# Editing a nanobody against a Nocardioides response regulator

A protein surface that mixes charged and oily side chains poses a double problem: a binder must cover the nonpolar parts without stranding charges away from water. The site on this target, a response regulator from Nocardioides, offered such a mixture, spread across helices and neighbouring loops.

Target sequence: MCVRSLVADDEPDIRDFIGHVLARAGHDVTTAGDGAEVLERASEDHFDLVVVDHHMPRMTGLAVADELSRASPDTKVLVMSGDLDVGREHPHFLPKPFNRGEFMAAVDSLLGLTG

Starting nanobody sequence: DVQLVESGGGLVQPGGSLRLSCAASGFLDEDYIMSWFRQAPGKEREFIGAINYDGSLTYYAVSEKGRFTISRDNSKNTLYLQMNSLRPEDTAVYYCAASRYYTGIRVAAYYDYWGQGTLVTVSS

The two are predicted to dock like this:
């Protein structure tokens, strides 16, 4: 079964990189440009993983994570930010900057896929 | 430590072509994004383009008009810049740069490793 993933970051370069890394890992990847689009897509389809930047237009990543915890409780949410205070507000947090290995380690740990 | 060595610079006539190379050695983690920048006299370093760790994604400066092509050969740990239709305005020192972090791909300050540069002069 393929992991269905939704990636949101308002910086296209980062969004493209993250989507590529997940696709190479076998995920079925959908992208979104902001938090409102994340919630819209998640209302239309189920995702196993949402990877979301905190600082986005219209909605923060924490606000997205909070809404998904109610609307789609089986969805795992990873929040990314350069602001470490964000990490105190959500248990699954990846600080920026990160490299490919750090990103995949965080994703795999969240999904319970690593030994 | 990562070491970057550019080569291939020189004097070329307007309309000519040049291929720059950047050999990377030392720490061999394939996670690096690699990029080219250039610096004309009296100007700040200008982003040209970047290529991700496996070569599948390329990023070019917004003003880039398809005259330059970035590629990499990971079996040789080498980055390339193919420059075509060269103009006198392309005269600059060309730098290879690398970072393990994908934040700020287009910003020189986010790159940790730099070559010493190779001079390209486009002149009649």
């Amino acid at each position: 079964m393929c992991v269905r993933s939704l990636v949101a970051d308002d910086e296209p370069d980062i969004r493209d990189f993250i989507g590529h890394v997940l696709a190479r890992a076998g995920h079925d990847v959908t992208t979104a440009g902001d938090g409102a689009e994340v919630l819209e897509r998640a209302s239309e389809d189920h995702f196993d993983l949402v990877v979301v930047d905190h600082h986005m237009p219209r909605m923060t990543g924490l606000a997205v994570a909070d809404e998904l915890s109610r609307a789609s409780p089986d969805t795992k949410v990873l929040v990314m930010s350069g602001d470490l205070d964000v990490g105190r507000e959500h248990p699954h947090f990846l600080p920026k900057p990160f490299n490919r290995g750090e990103f995949m380690a965080a994703v795999d740990s969240l999904l319970g896929l690593t030994g | 430590d990562v070491q970057l060595v550019e080569s291939g610079g020189g004097l070329v006539q307007p309309g000519g072509s040049l291929r720059l190379s950047c050999a990377a050695s030392g720490f061999l983690d394939e996670d690096y994004i690699m990029s080219w920048f250039r610096q004309a006299p009296g100007k700040e370093r200008e982003f040209i383009g970047a290529i991700n760790y496996d070569g599948s994604l390329t990023y070019y400066a917004v003003s880039e008009k398809g005259r330059f092509t970035i590629s990499r050969d990971n079996s040789k740990n080498t980055l390339y810049l193919q420059m075509n239709s060269l103009r006198p305005e392309d005269t600059a020192v060309y730098y290879c740069a690398a970072s393990r972090y994908y934040t700020g791909i287009r910003v020189a300050a986010y790159y940790d490793y730099w070559g010493q540069g190779t001079l390209v002069t486009v002149s009649s």

All structures and outcomes described here were model predictions, not experimental measurements. Residues were numbered sequentially along each chain rather than by an antibody scheme. Each candidate was made by editing the baseline, meaning the best design so far.

Initially, all three of the nanobody's binding loops, the CDRs, reached the target. In CDR1, Asp31 formed a salt bridge with target Arg100. CDR2 lay along the helix bearing target Phe17, His20 and Arg24, while CDR3 stretched from target Asp13 to the loop holding target Pro97 and Phe98.

1. The p.Arg100Glu candidate was predicted to bind the target more avidly than the baseline. In CDR3, binder Arg100 had only grazed target Phe98 and Asn99, whereas the glutamate settled against Asn99. An acid plausibly suited this loop because it can accept a hydrogen bond from an amide and would not repel the nearby target Lys96 and Arg100. The edit was carried forward.

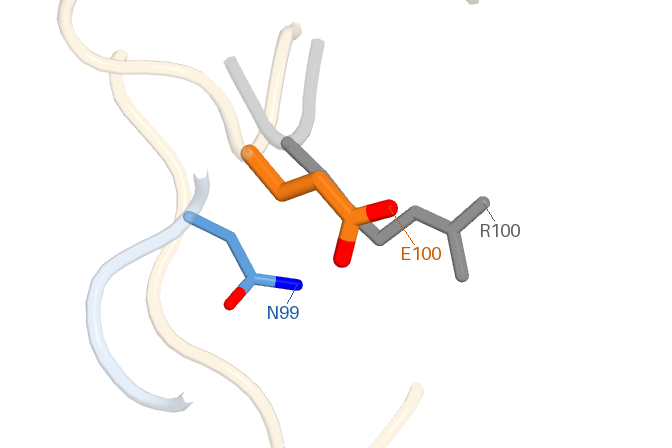
The p.Arg100Glu edit beside target Asn99, with the old side chain gray, the new one orange and the target blue. Only one of the repeated predictions is pictured each time, with dashes for its possible hydrogen bonds; some don't hold up in repeat predictions, and the text doesn't count them.

2. The model indicated that p.Tyr101Trp, p.Tyr102Phe and p.Thr103Leu together greatly weakened the interface. The original CDR3 trio had covered target Phe17 and the loop from Lys96 to Asn99, but the candidate could not be placed reliably. Added bulk or the loss of hydroxyl groups might have been responsible, and no single edit could be blamed. The baseline stood.

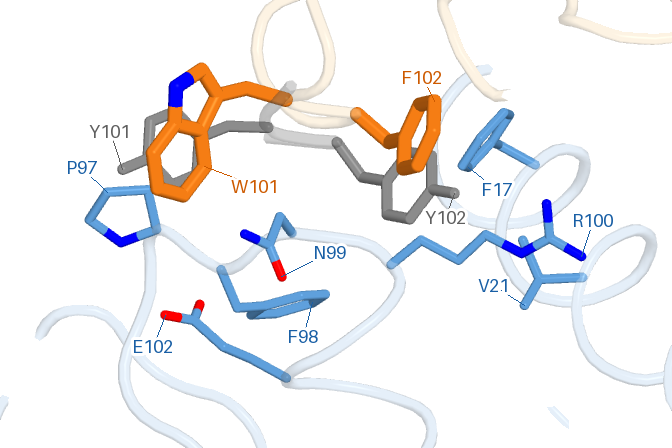
The p.Tyr102Phe and p.Tyr101Trp edits near target Phe17, Val21 and Pro97 through Arg100.

3. What p.Gly104Tyr did to this binder was to leave its predicted affinity about unchanged. The CDR3 glycine had brushed target Ile14, and the tyrosine rested on target Pro97. Aromatic rings often sit well against proline, but this added contact brought no clear benefit, and the candidate was not kept.

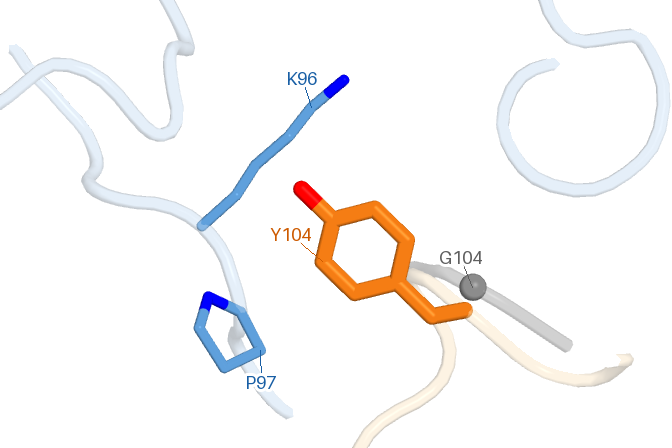
The p.Gly104Tyr edit beside target Lys96 and Pro97.

4. Against the baseline, p.Tyr102Leu with p.Gly104Tyr came out stronger in predicted binding. Binder Tyr102 had touched target Phe17 and Asn99; leucine instead nestled against target Phe98, Asn99 and Arg100, making a backbone-to-backbone hydrogen bond with Phe98. Binder Tyr104 covered target Lys96 and Pro97, and binder Tyr110 also reached that proline. Since p.Gly104Tyr alone had been neutral, the leucine probably mattered, by itself or in partnership, perhaps because a smaller side chain let the backbones approach. Both edits were kept.

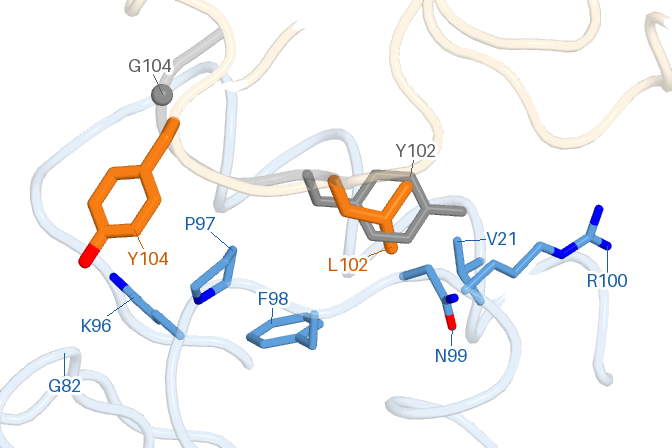
The p.Tyr102Leu and p.Gly104Tyr edits near target Val21, Gly82 and Lys96 through Arg100.

5. The computed effect of p.Asp54His and p.Tyr101Leu on binding, judged against the baseline, was a large reduction. In CDR2, Asp54 had made a hydrogen bond to target His20 and a salt bridge with target Arg24. Histidine touched both but made neither bond, and binder Tyr53 lost contacts too. Binder Leu101 retained target Pro97 and Phe98 and added Asn99, while binder Glu30 gained a salt bridge with target Arg100. The missing acid at position 54 therefore seemed the likelier cause. Neither edit was retained.

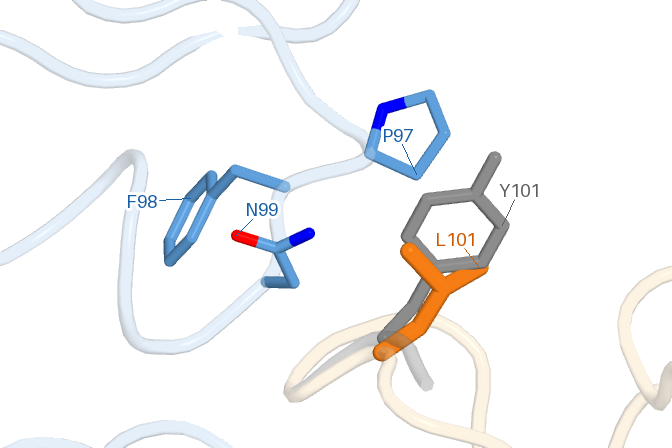
The p.Tyr101Leu edit beside target Pro97, Phe98 and Asn99.

6. The p.Asp54Ala candidate was expected to bind far less tightly than the baseline. Alanine had no carboxylate to offer target His20 and Arg24, and no dependable binding arrangement emerged. Because this edit came alone, it showed that the prediction relied on binder Asp54, presumably as a polar anchor on the helix. The aspartate stayed.

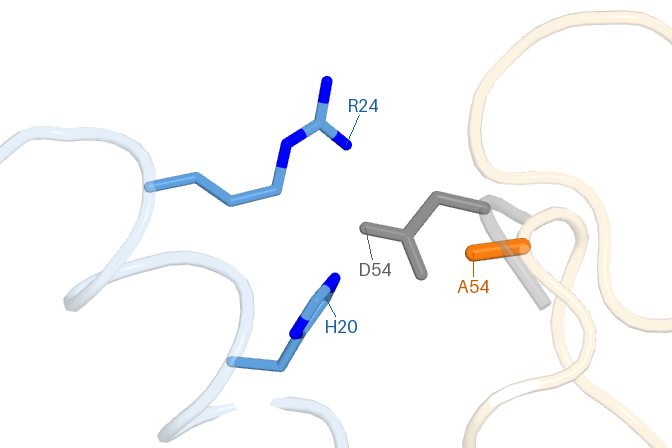
The p.Asp54Ala edit beside target His20 and Arg24.

7. The candidate carrying p.Asp31Ile and p.Tyr101Leu was predicted to bind more avidly than the baseline. Binder position 31 gave up its salt bridge and now only skimmed target Arg100, but binder Asp29 and Glu30 gained backbone hydrogen bonds to that arginine. Binder Leu101 covered target Pro97 and Phe98 as tyrosine had. Binder Tyr32 reached target Phe17, while binder Asn52 and Tyr53 lost some packing. A resettling of CDR1 may have outweighed those losses, although the edits were not separated. Both joined the baseline.

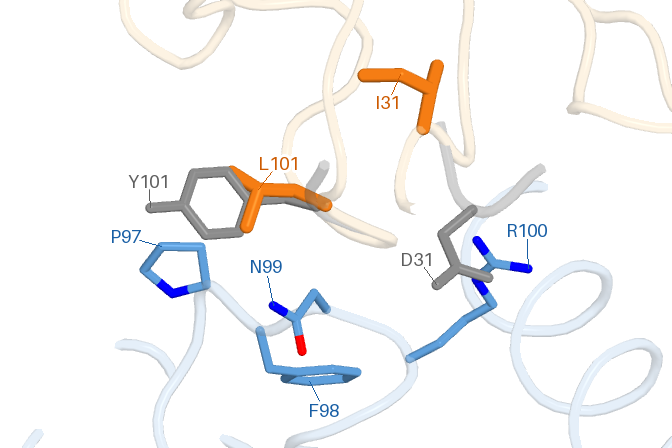
The p.Tyr101Leu and p.Asp31Ile edits near target Pro97 through Arg100.

8. According to the model, p.Tyr53Arg with p.Leu102Trp severely weakened the interface. Binder Tyr53 had leaned on target His20, and binder Leu102 had fitted between target Val21 and the stretch from Phe98 to Arg100. The candidate's placement was too uncertain to read. Tryptophan may have crowded that space, or arginine may have been unwelcome near target Arg24. The baseline was unchanged.

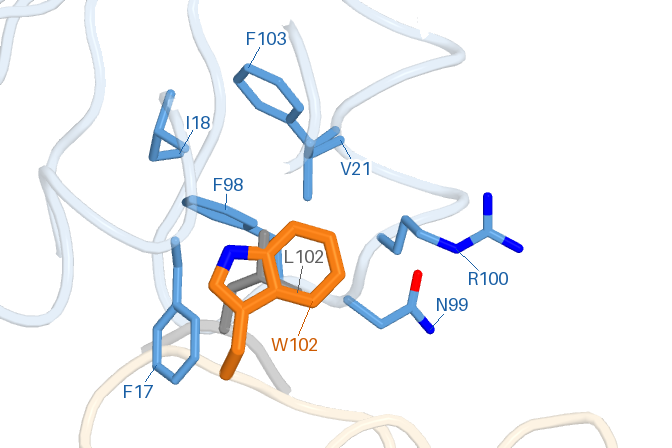
The p.Leu102Trp edit among target Phe17, Ile18, Val21, Phe98 and Phe103.

9. What p.Tyr32Asn, p.Leu101Phe and p.Ile105Pro did was to lower predicted affinity sharply. Binder Tyr32 had contacted target Phe17, Val21 and Arg100 and hydrogen-bonded to His20; asparagine offered only a hydrogen bond to Arg100. Proline at binder position 105 kept target Asp13 but lost Phe17, while binder Phe101 retained leucine's partners. Binder Glu30 and Tyr59 also lost hydrogen bonds. Despite some new packing elsewhere, uncovering target Phe17 plausibly contributed. The candidate was discarded.

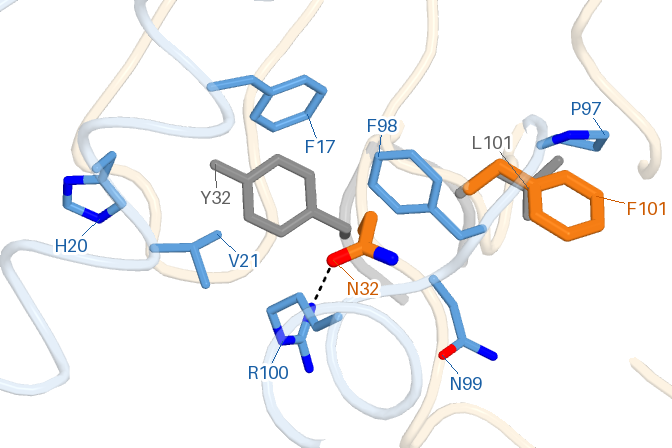
The p.Tyr32Asn and p.Leu101Phe edits near target Phe17, His20, Val21 and Pro97 through Arg100.

10. Compared with the baseline, p.Glu100Arg with p.Leu101Asp was much weaker in modelled binding. Binder Glu100 had hydrogen-bonded to target Asn99, which arginine scarcely reached. Aspartate at binder position 101 kept target Pro97 but lost Phe98, and binder Glu30 and Tyr32 lost hydrogen bonds. Reversing the earlier gain and putting a charge against nonpolar rings probably both hurt. Neither edit was kept.

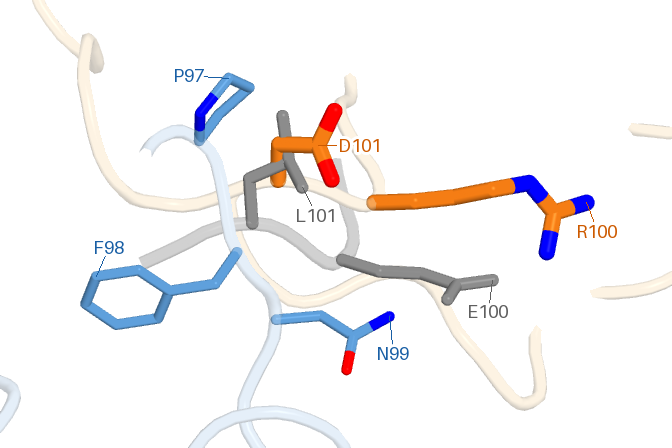
The p.Leu101Asp and p.Glu100Arg edits beside target Pro97, Phe98 and Asn99.

11. The predicted effect of p.Glu100Tyr and p.Leu101Ile on binding was a steep reduction from the baseline. The original residues had held target Pro97, Phe98 and Asn99, whereas their replacements gave no trustworthy complex. Losing the acid was one possible cause; isoleucine's branching close to the backbone was another. The baseline remained.

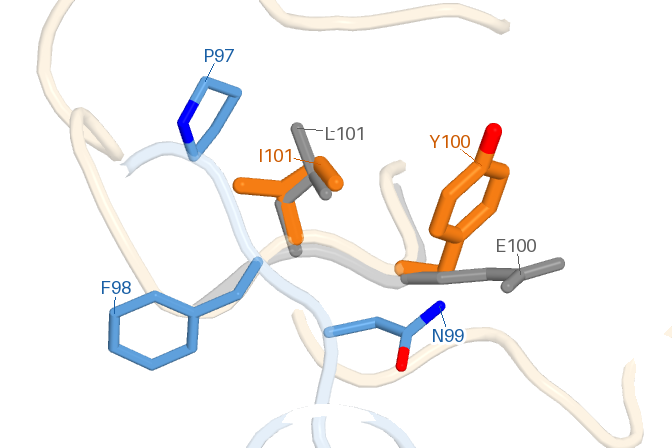
The p.Leu101Ile and p.Glu100Tyr edits beside target Pro97, Phe98 and Asn99.

12. With p.Asn52Gln and p.Tyr110Pro, the candidate was expected to bind much less tightly than the baseline. Binder Asn52 had made only glancing contact with target Phe17 and His20, while binder Tyr110 had rested on target Pro97. The model found no convincing fit, so new contacts could not explain the result. Proline removed an aromatic ring and may also have distorted CDR3. Both edits were dropped.

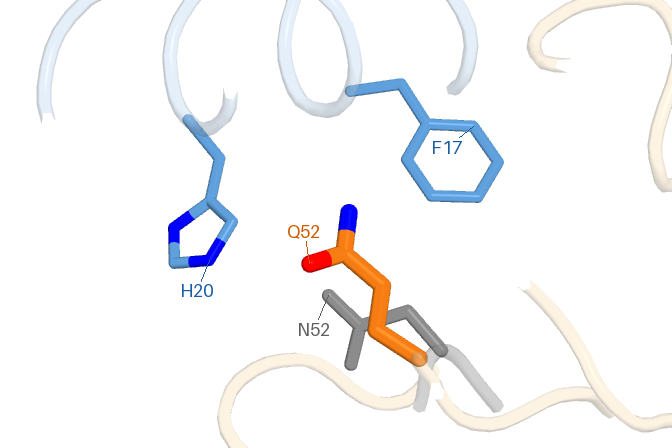
The p.Asn52Gln edit beside target Phe17 and His20.

13. The candidate with p.Ile105Val and p.Tyr110Ser was predicted to bind far less avidly than the baseline. Binder Ile105 had lain against target Asp13 and Phe17, and binder Tyr110 against target Pro97. Shrinking both may have removed support on the helix and loop at once, although no reliable structure confirmed this. The baseline held.

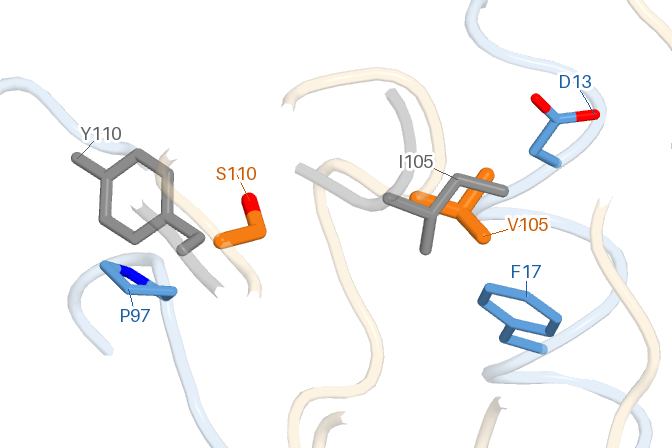
The p.Ile105Val and p.Tyr110Ser edits near target Asp13, Phe17 and Pro97.

14. The model indicated that p.Glu30Tyr, p.Tyr32Val and p.Glu100Asp together strengthened the interface. Binder position 30 lost its backbone hydrogen bond to target Arg100 and made no lasting contact. Binder Val32 retained target Phe17 and Arg100, and binder Asp100 lay against target Asn99 without the former hydrogen bond. Meanwhile, binder Asn52 and Tyr53 closed on target Phe17 and binder Leu102 reached target Phe103, though binder Tyr59 left target Asp16 and Phe17. The smaller valine may have let its neighbours repack, but no edit was isolated. All three were carried forward.

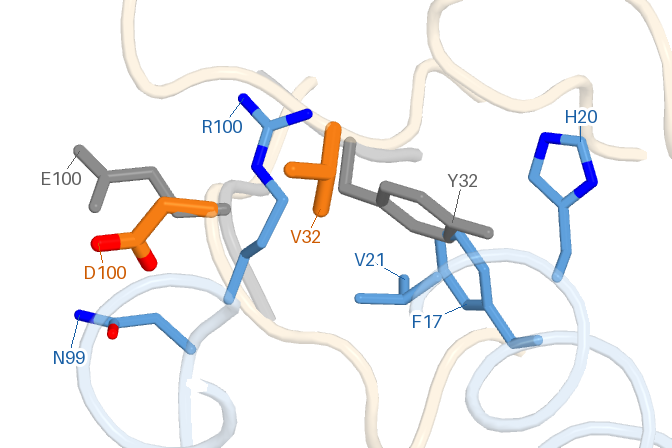
The p.Tyr32Val and p.Glu100Asp edits near target Phe17, His20, Val21, Asn99 and Arg100.

15. What p.Val32Asn and p.Leu102Tyr did to this binder was to cut its predicted affinity heavily. Both original side chains had touched target Phe17, with the leucine also meeting target Val21, Phe98 and Phe103. The candidate could not be positioned with confidence. More polar groups, one also bulkier, probably suited this oily patch poorly. Neither was adopted.

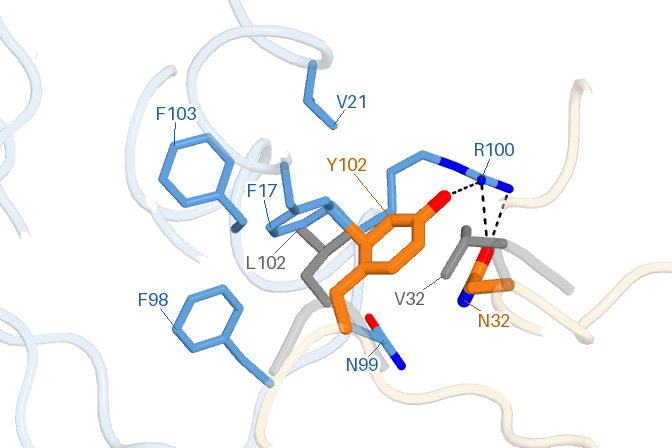
The p.Leu102Tyr and p.Val32Asn edits among target Phe17, Val21, Phe98, Arg100 and Phe103.

16. Set against the baseline, p.Leu101Trp with p.Leu102Tyr was far weaker in predicted binding. The binder's leucines had covered the target loop around Phe98 and the adjoining nonpolar patch, whereas the aromatic pair yielded no credible arrangement. Larger rings may have prevented the close approach needed for the backbone hydrogen bond. The baseline was retained.

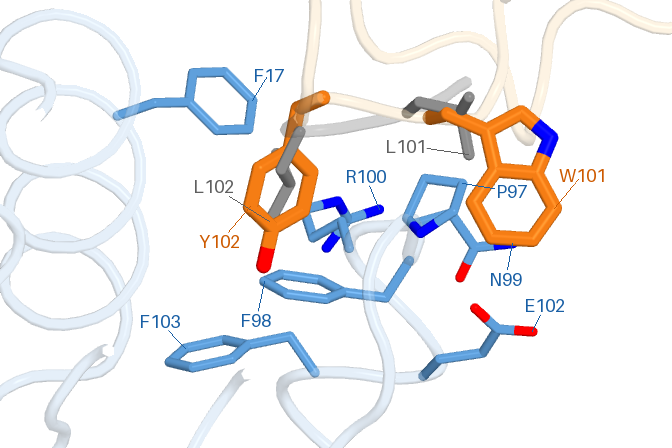
The p.Leu102Tyr and p.Leu101Trp edits near target Phe17, Pro97 through Arg100, and Phe103.

The best design overall was candidate 14, predicted to bind far better than the starting nanobody, with a confidently modelled interface. Relative to the start, it carried p.Glu30Tyr, p.Asp31Ile, p.Tyr32Val, p.Arg100Asp, p.Tyr101Leu, p.Tyr102Leu and p.Gly104Tyr.

Final sequence: DVQLVESGGGLVQPGGSLRLSCAASGFLDYIVIMSWFRQAPGKEREFIGAINYDGSLTYYAVSEKGRFTISRDNSKNTLYLQMNSLRPEDTAVYYCAASDLLTYIRVAAYYDYWGQGTLVTVSS

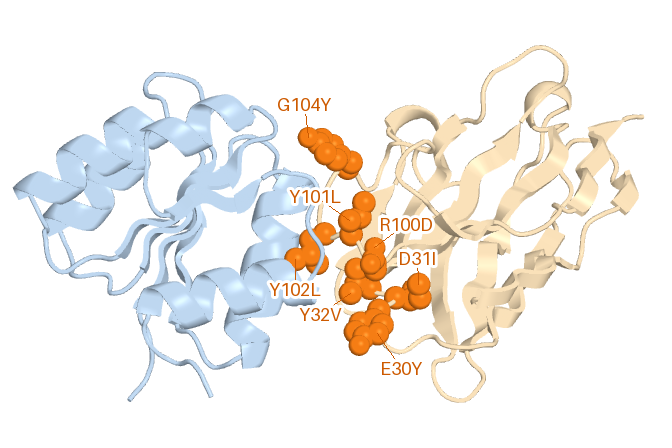
The final complex, with the target pale blue, the binder pale orange and side chains differing from the start as orange spheres.

The predictions favored a compact nonpolar centre. Leucine at binder position 102 fitted among target Phe17, Val21, Phe98 and Phe103 while its backbone bonded to Phe98, and binder Val32, Tyr53 and Ile105 helped cover Phe17. Around target Pro97, the favored binder combination was Leu101, Thr103 and the aromatic rings of Tyr104 and Tyr110.

At the edges, the predictions favored matched polar groups: aspartate at binder position 54 for target His20 and Arg24, and an acid at binder position 100 beside target Asn99. Single edits supported both preferences. Binder Arg106 paired with target Asp13 but was never varied.

The changes to avoid, by these predictions, were removing binder Asp54, placing large rings at 101 or 102, putting asparagine at 32 or a charge at 101, and shrinking or introducing proline at 105 and 110. Apart from Asp54, those cautions came from combined edits and were correspondingly less certain.